Side-chain swaps in a minibinder against a DUF1018 domain

The starting design was a 91-residue helical minibinder set against a DUF1018 domain-containing protein from Comamonadaceae. All structures and binding outcomes described here were computed, not measured.

Target: MARTFATHTNRPVVEAQRKRDLGLIHQGKSALHWSDDDYRYHLKQLTGKTSAADLDHGARRKVLAHMETLGFKPKSTFKPFDQAAKIRWLWRKLGEAGGVRDASDAALLAFVGRTAGMGVADLKFLPVAQASTVIEALKAWLDRAKRAQGAPRV

Starting design: MLEKVLKEQEKNDKLSKKSYKKIRKAGGNPEAALEEVREVNKTQYKQIRNEVENLPVGDDEFKKELKEESLKLIKKYEKASYKRYLKEKKQ

Predicted structure:
């Protein structure tokens, strides 16, 4: 009875993780070049089941851990090194180099808007071509600021 | 982009907490449900952390710094998730 309530409760995180795990196990089977017979054998030995769909969370952890010991490396699912991140990093570096007095986010967005020729409320809406223009402008500005900071010391 | 992924994970964690309350009101076993969701949340944060730890950065200062900042942000969300679990477990 208590397990029946738990299994009928809508828990999106549990279902989302199940779907992700099944995708990873499929990816691992392919990456390890397992035949269907190899795959069922490994599932049976690790979990007592012959289908991944019948595995609970802990059983899926065991299967994936085993695949990882055999060299399976899951594919990356996101790209953290996007243009917006580069723009913010360059702006911070420019502030550290003394190239701008106001290194705030508001000042950055104002600069981006002037340089890209469009109003920008958030860098994620900046098109690729305009973001490239902004990045090159910031790189050139940072180079000038660094040269000014270092050169006078001679 | 990473913060969007982490906020979606946090949203799912809070939705699971609402489910515990429903289970309690129905006379079910919320402790078992709490532990299941906790293990799933730990797995999801570990998967996100492993993806960031495995990012190739080479000698690129931008990538090195962003990776370090990303790992700090993941740790912040992991700690918040654990604190929520501890509070719910004590009830």
């Amino acid at each position: 009875m208590a397990r029946t309530f738990a299994t009928h409760t809508n828990r999106p995180v549990v279902e989302a993780q199940r779907k992700r795990d099944l995708g990873l196990i499929h990816q691992g089977k392919s990456a390890l070049h397992w035949s269907d017979d190899d795959y069922r054998y490994h599932l049976k030995q690790l979990t007592g089941k012959t289908s991944a769909a019948d595995l609970d969370h802990g059983a899926r952890r065991k299967v994936l851990a085993h695949m990882e010991t055999l060299g399976f490396k899951p594919k990356s699912t996101f790209k953290p090194f996007d243009q917006a991140a580069k723009i913010r990093w360059l702006w911070r570096k420019l502030g550290e180099a003394g190239g701008v007095r106001d290194a705030s986010d508001a000042a950055l967005l104002a600069f981006v808007g002037r340089t890209a020729g469009m109003g920008v409320a958030d860098l994620k809406f900046l098109p690729v071509a305009q973001a490239s223009t902004v990045i090159e402008a910031l790189k050139a500005w940072l180079d000038r600021a660094k040269r000014a900071q270092g050169a006078p010391r001679v | 982009m990473l913060e969007k992924v982490l906020k979606e994970q946090e949203k799912n964690d809070k939705l699971s907490k609402k489910s515990y309350k429903k289970i309690r009101k129905a006379g079910g076993n919320p402790e078992a449900a709490l532990e299941e969701v906790r293990e799933v949340n730990k797995t999801q944060y570990k998967q996100i952390r492993n993806e960031v730890e495995n990012l190739p950065v080479g000698d690129d200062e931008f990538k090195k710094e962003l990776k370090e900042e990303s790992l700090k942000l993941i740790k912040k969300y992991e700690k918040a998730s654990y604190k929520r679990y501890l509070k719910e477990k004590k009830q």

The binder's first helix ran along the target's N-terminal stretch. Its second crossed target R11, V14, Q17, R20 and H57 to reach the loop around F78, while its third lay against target F81, W89, R92 and K93. Each step altered the template, meaning the best design so far, and was compared with it. Swaps always refer to binder residues.

The first step combined N12D and A33G, and the predicted effect was neutral. In helix 1, D12 kept the asparagine's contact with target V13 and added P12, as a side chain of similar shape might. Position 33, in helix 2, only grazed target R11 with or without its methyl group. Neither swap was kept.

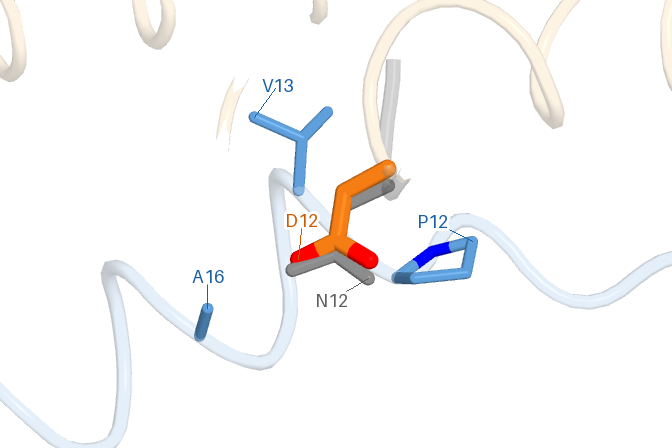
N12D near target P12, V13 and A16, with the old side chain in gray, the new in orange and target residues in blue. Here and below, any dashes link polar atoms that lie close in one sampled model; a bond that most other predictions lack is treated as absent in the text.

A33Q, tried alone, also left the ranking essentially unchanged. The longer glutamine rested against target R11, but binder M1 and A26 lost their contacts with target F78 and F5. The template stayed.

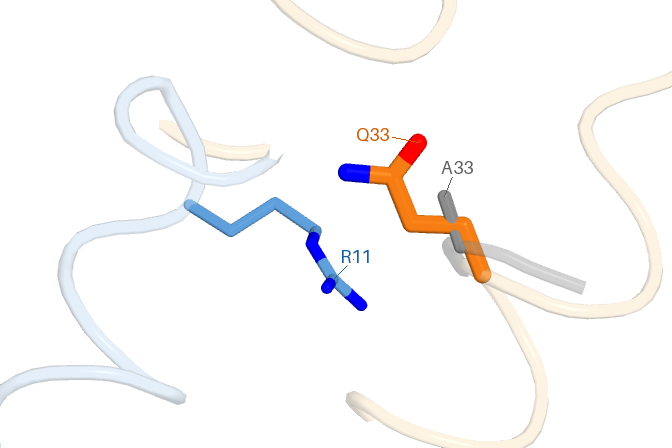
A33Q beside target R11.

With E51I and E61L together, the design ranked lower. In helix 2, E51 had hydrogen-bonded to target T77, including its backbone; isoleucine could not, and touched only F78. In helix 3, L61 still met target W89 but lacked the charge for the salt bridge to K93. Binder E36 also lost its bridge to R11. These polar losses probably mattered, though the swaps' shares could not be separated.

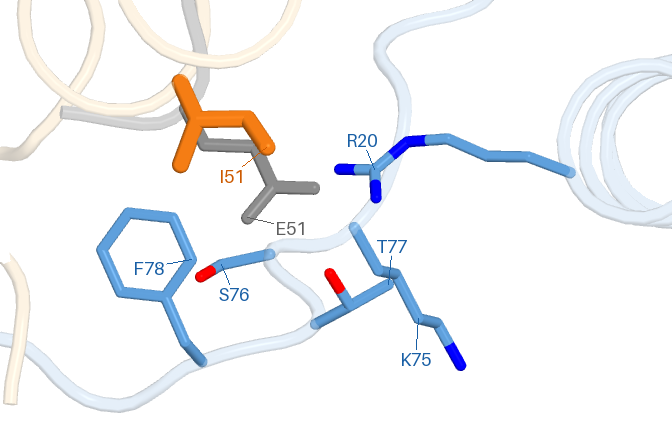
E51I with target R20 and the loop from K75 to F78.

G28M with E36V was expected to hurt greatly. G28 lay in a loop without lasting target contact, whereas E36, in helix 2, had paired with target R11 and leaned on V14. The variant could not be placed reliably. Removing the charge or a flexible loop glycine could each have been responsible.

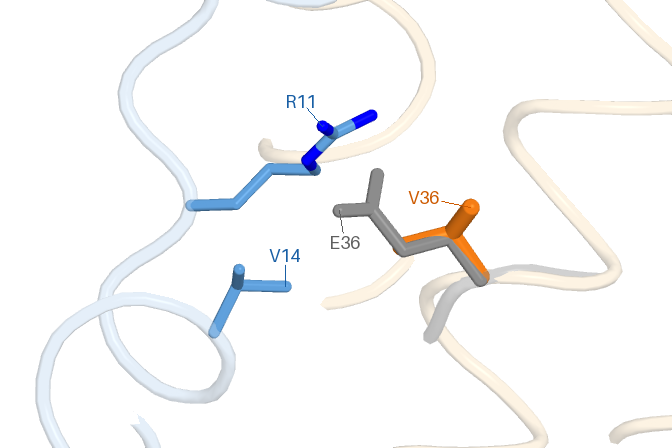
E36V near target R11 and V14, with the variant laid onto the earlier pose.

Q9H produced a better predicted binder and became the template. The helix 1 glutamine had only brushed target V13, and the histidine made no persistent contact. Nearby, binder N12 and L15 gained contact with target P12, while M1 left F78. Any benefit was seemingly indirect, and the contacts did not establish its cause.

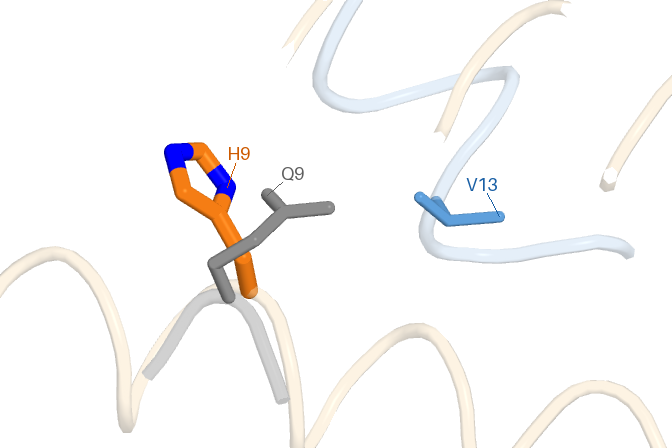
Q9H near target V13.

The next step paired F62D with E65R, and the predicted effect was strongly negative. In helix 3, F62 had nestled among target F81, A85, K86 and W89, while E65 hydrogen-bonded to W89 and formed salt bridges with R92 and K93. Neither replacement held on, and the binder sat differently. Aspartate would suit that largely nonpolar patch poorly, and arginine would face like charges.

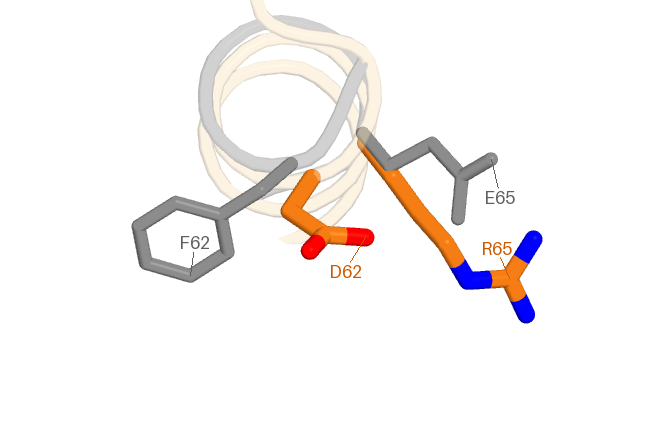
F62D and E65R, with the old binder laid onto the new pose and no target residue close enough to draw.

E36Y and Q44N made the design far less likely to bind, by the model. Position 36 gave up target R11 and V14, and position 44, further along helix 2, lost its hydrogen bond to Q17. The binder shifted, and the new residues bonded instead to the backbone of target L32 and G71, respectively. These bonds apparently did not compensate.

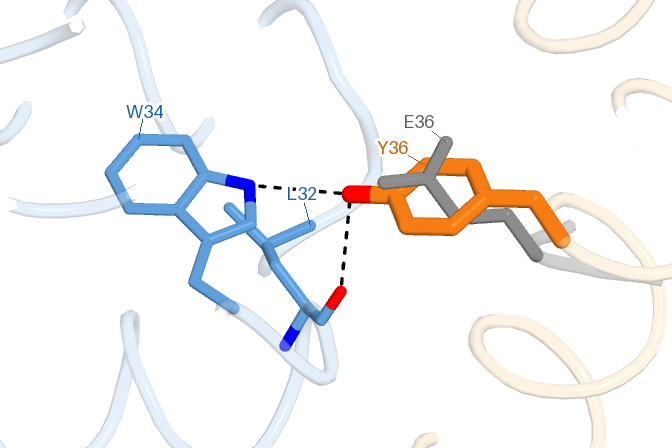
E36Y near target L32 and W34, with the old binder laid onto the new pose.

Combining E51A with F62H gave a poorer predicted binder. Alanine lost the hydrogen bonds to target T77 and retained only F78. Histidine stayed against target A85, K86 and W89 but no longer reached F81, suggesting that a smaller, more polar ring filled the site only partly. Either swap could have caused the decline.

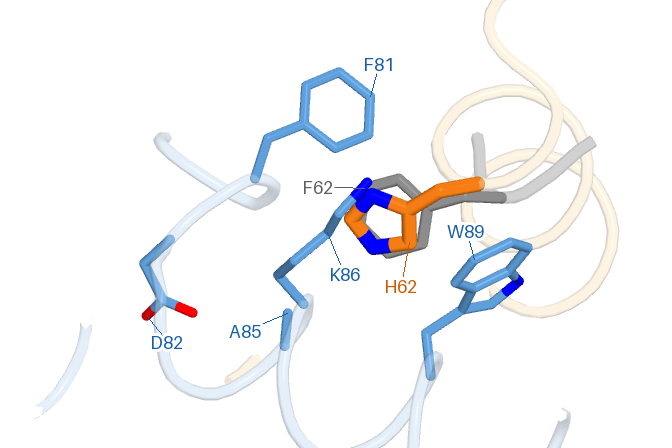
F62H among target F81, A85, K86 and W89.

After F62L and K63R, the design ranked far lower. Both original helix 3 residues had touched target F81, and the variant yielded no dependable placement. Leucine preserved hydrophobicity and arginine preserved charge, so shape may have mattered, though neither swap was tested alone.

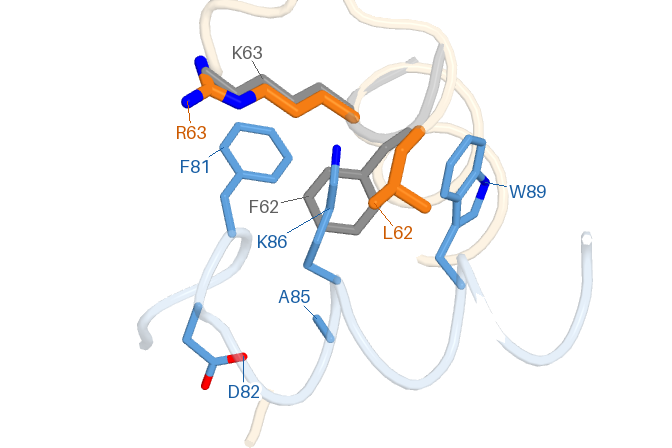
F62L and K63R near target F81, A85, K86 and W89, with the variant laid onto the earlier pose.

L55I was expected neither to help nor to hurt. In the loop after helix 2, isoleucine covered target P80 and F81 as leucine had, although binder Q44 lost its bond to Q17. Either branched hydrophobic residue seemed adequate, and the template kept leucine.

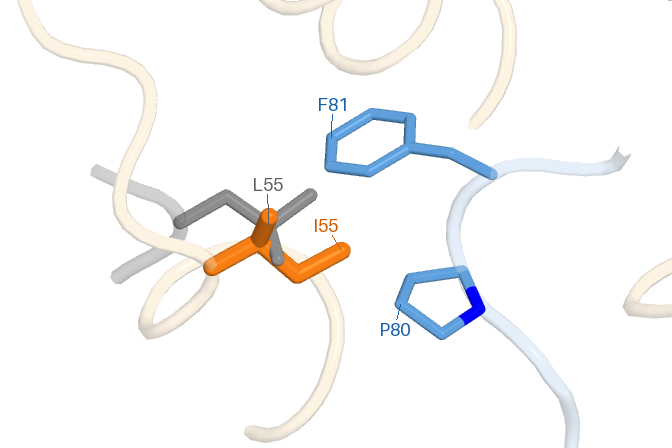
L55I against target P80 and F81.

F62D was then made alone, with a strongly negative predicted effect. The contacts with target F81, A85, K86 and W89 vanished, and the binder adopted another arrangement. This swap was therefore sufficient to upset the modelled interface, probably because a short, charged side chain could not replace a ring among nonpolar neighbours.

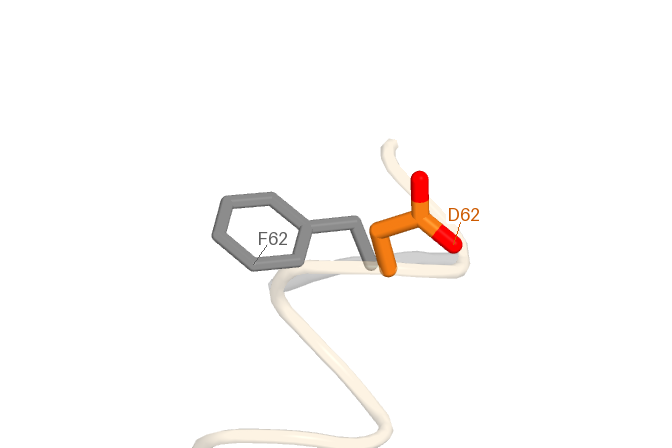
F62D, with the old binder laid onto the new pose and no target residue near enough to show.

Q44F with L66Q ranked higher, and both swaps joined Q9H in the template. F44 exchanged the hydrogen bond to target Q17 for contact with R20, whose long, positive side chain can lie favorably against a ring. In helix 3, Q66 touched target F81 as leucine had. Binder Q47 gained a hydrogen bond to target D21 and contact with L24, and T43 met Q17, while S19 and V40 lost their links to N10 and H57. A closer fit along helix 2 was a plausible explanation, but neither swap could be credited separately.

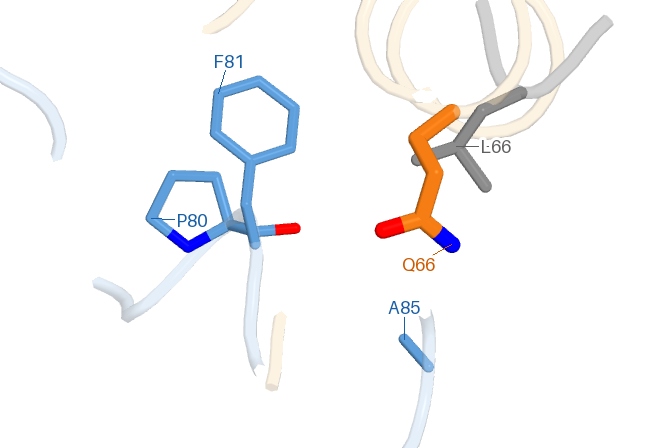
L66Q near target P80, F81 and A85.

K22Y made no appreciable difference to predicted binding. The helix 1 lysine had no consistent partner, whereas tyrosine lay against target H8 and T9. Extra contact at this edge apparently added little, and the swap was dropped.

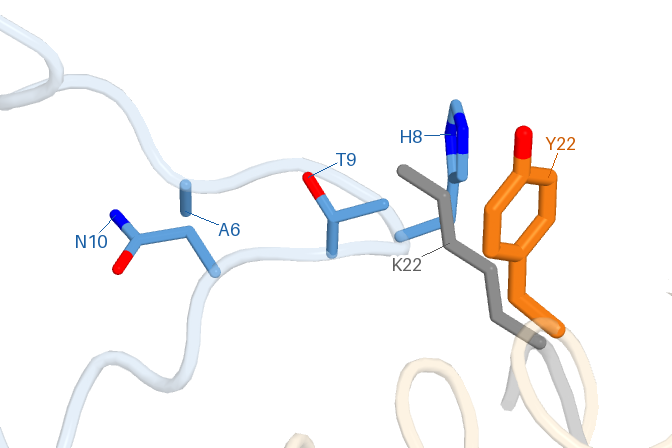
K22Y near target A6, H8, T9 and N10.

With L2I, the design ranked level with the template. Both isomers offered target F78 a similar hydrophobic surface at the start of helix 1, and leucine was retained.

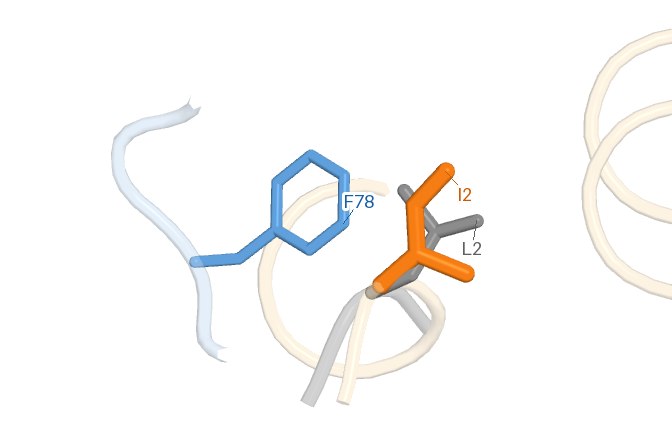
L2I beside target F78.

For I48L, the predicted effect was likewise negligible. This helix 2 position touched target F78 before and after, suggesting that the ring tolerated either branching pattern. The template was unchanged.

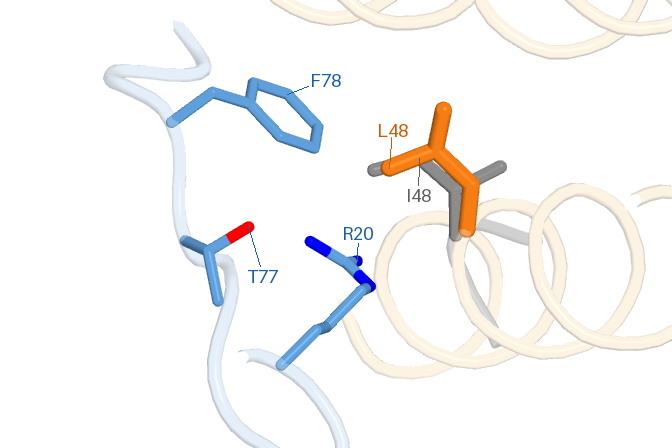
I48L near target R20, T77 and F78.

E36I together with E51Y gave a much poorer predicted binder. I36 lost target R11 and V14. E51 had by now formed a salt bridge with target R20 as well as its hydrogen bonds to T77, but tyrosine met only F78, and the binder was repositioned. Removing both acids probably released helix 2 from its arginine partners.

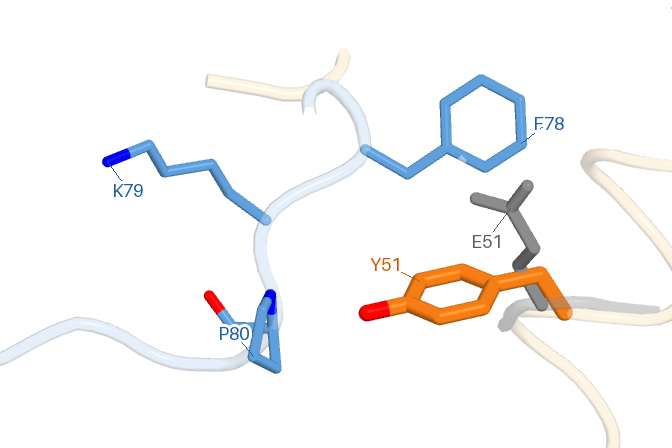
E51Y near target F78, K79 and P80, with the old binder laid onto the new pose.

D13E left the design about as likely to bind, by the model. Both acids only skimmed target V13 from helix 1, so the added length found no evident use, and the swap was not adopted.

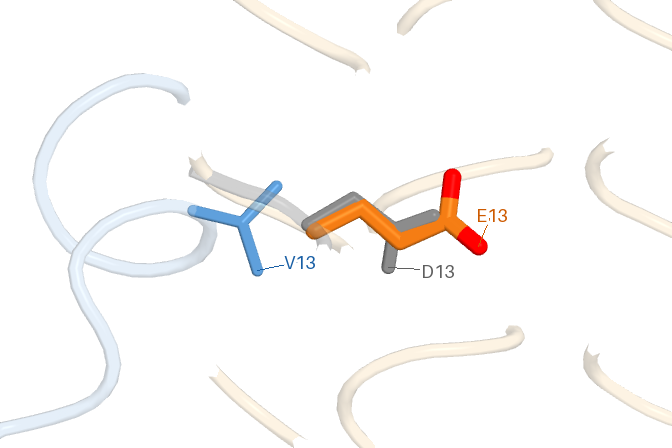
D13E near target V13.

The best design overall carried Q9H, Q44F and L66Q. It ranked far higher than the start, and its interface was predicted with confidence.

Final design: MLEKVLKEHEKNDKLSKKSYKKIRKAGGNPEAALEEVREVNKTFYKQIRNEVENLPVGDDEFKKEQKEESLKLIKKYEKASYKRYLKEKKQ

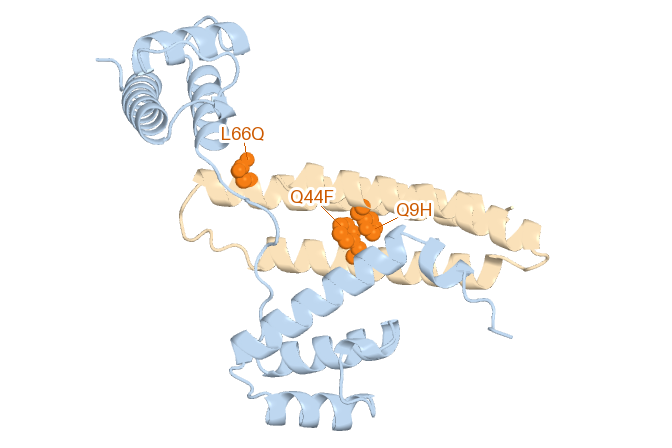
The final complex, with the target in pale blue, the binder in pale orange and side chains that differ from the start as orange spheres.

Taken together, the predictions favored a large aromatic residue at binder position 62, with phenylalanine fitting among target F81, A85, K86 and W89. They also favored glutamates facing the target's basic and polar groups: E36 at R11, E51 at R20 and T77, and E61 and E65 at R92 and K93. The evidence for these acids was less direct, since each was replaced only alongside another swap. Polar T43 and Q47 supplied hydrogen bonds to target H57, Q17, R20 and D21, and the preferred design had F44 against R20, together with H9 and Q66.

Binder positions 2, 48 and 55 accepted either leucine or isoleucine against target F78, P80 and F81, while added contacts at positions 22 and 33 brought no predicted gain. The changes to avoid, by the model, were aspartate at position 62 above all and, more tentatively, other smaller residues there or the loss of the interface glutamates.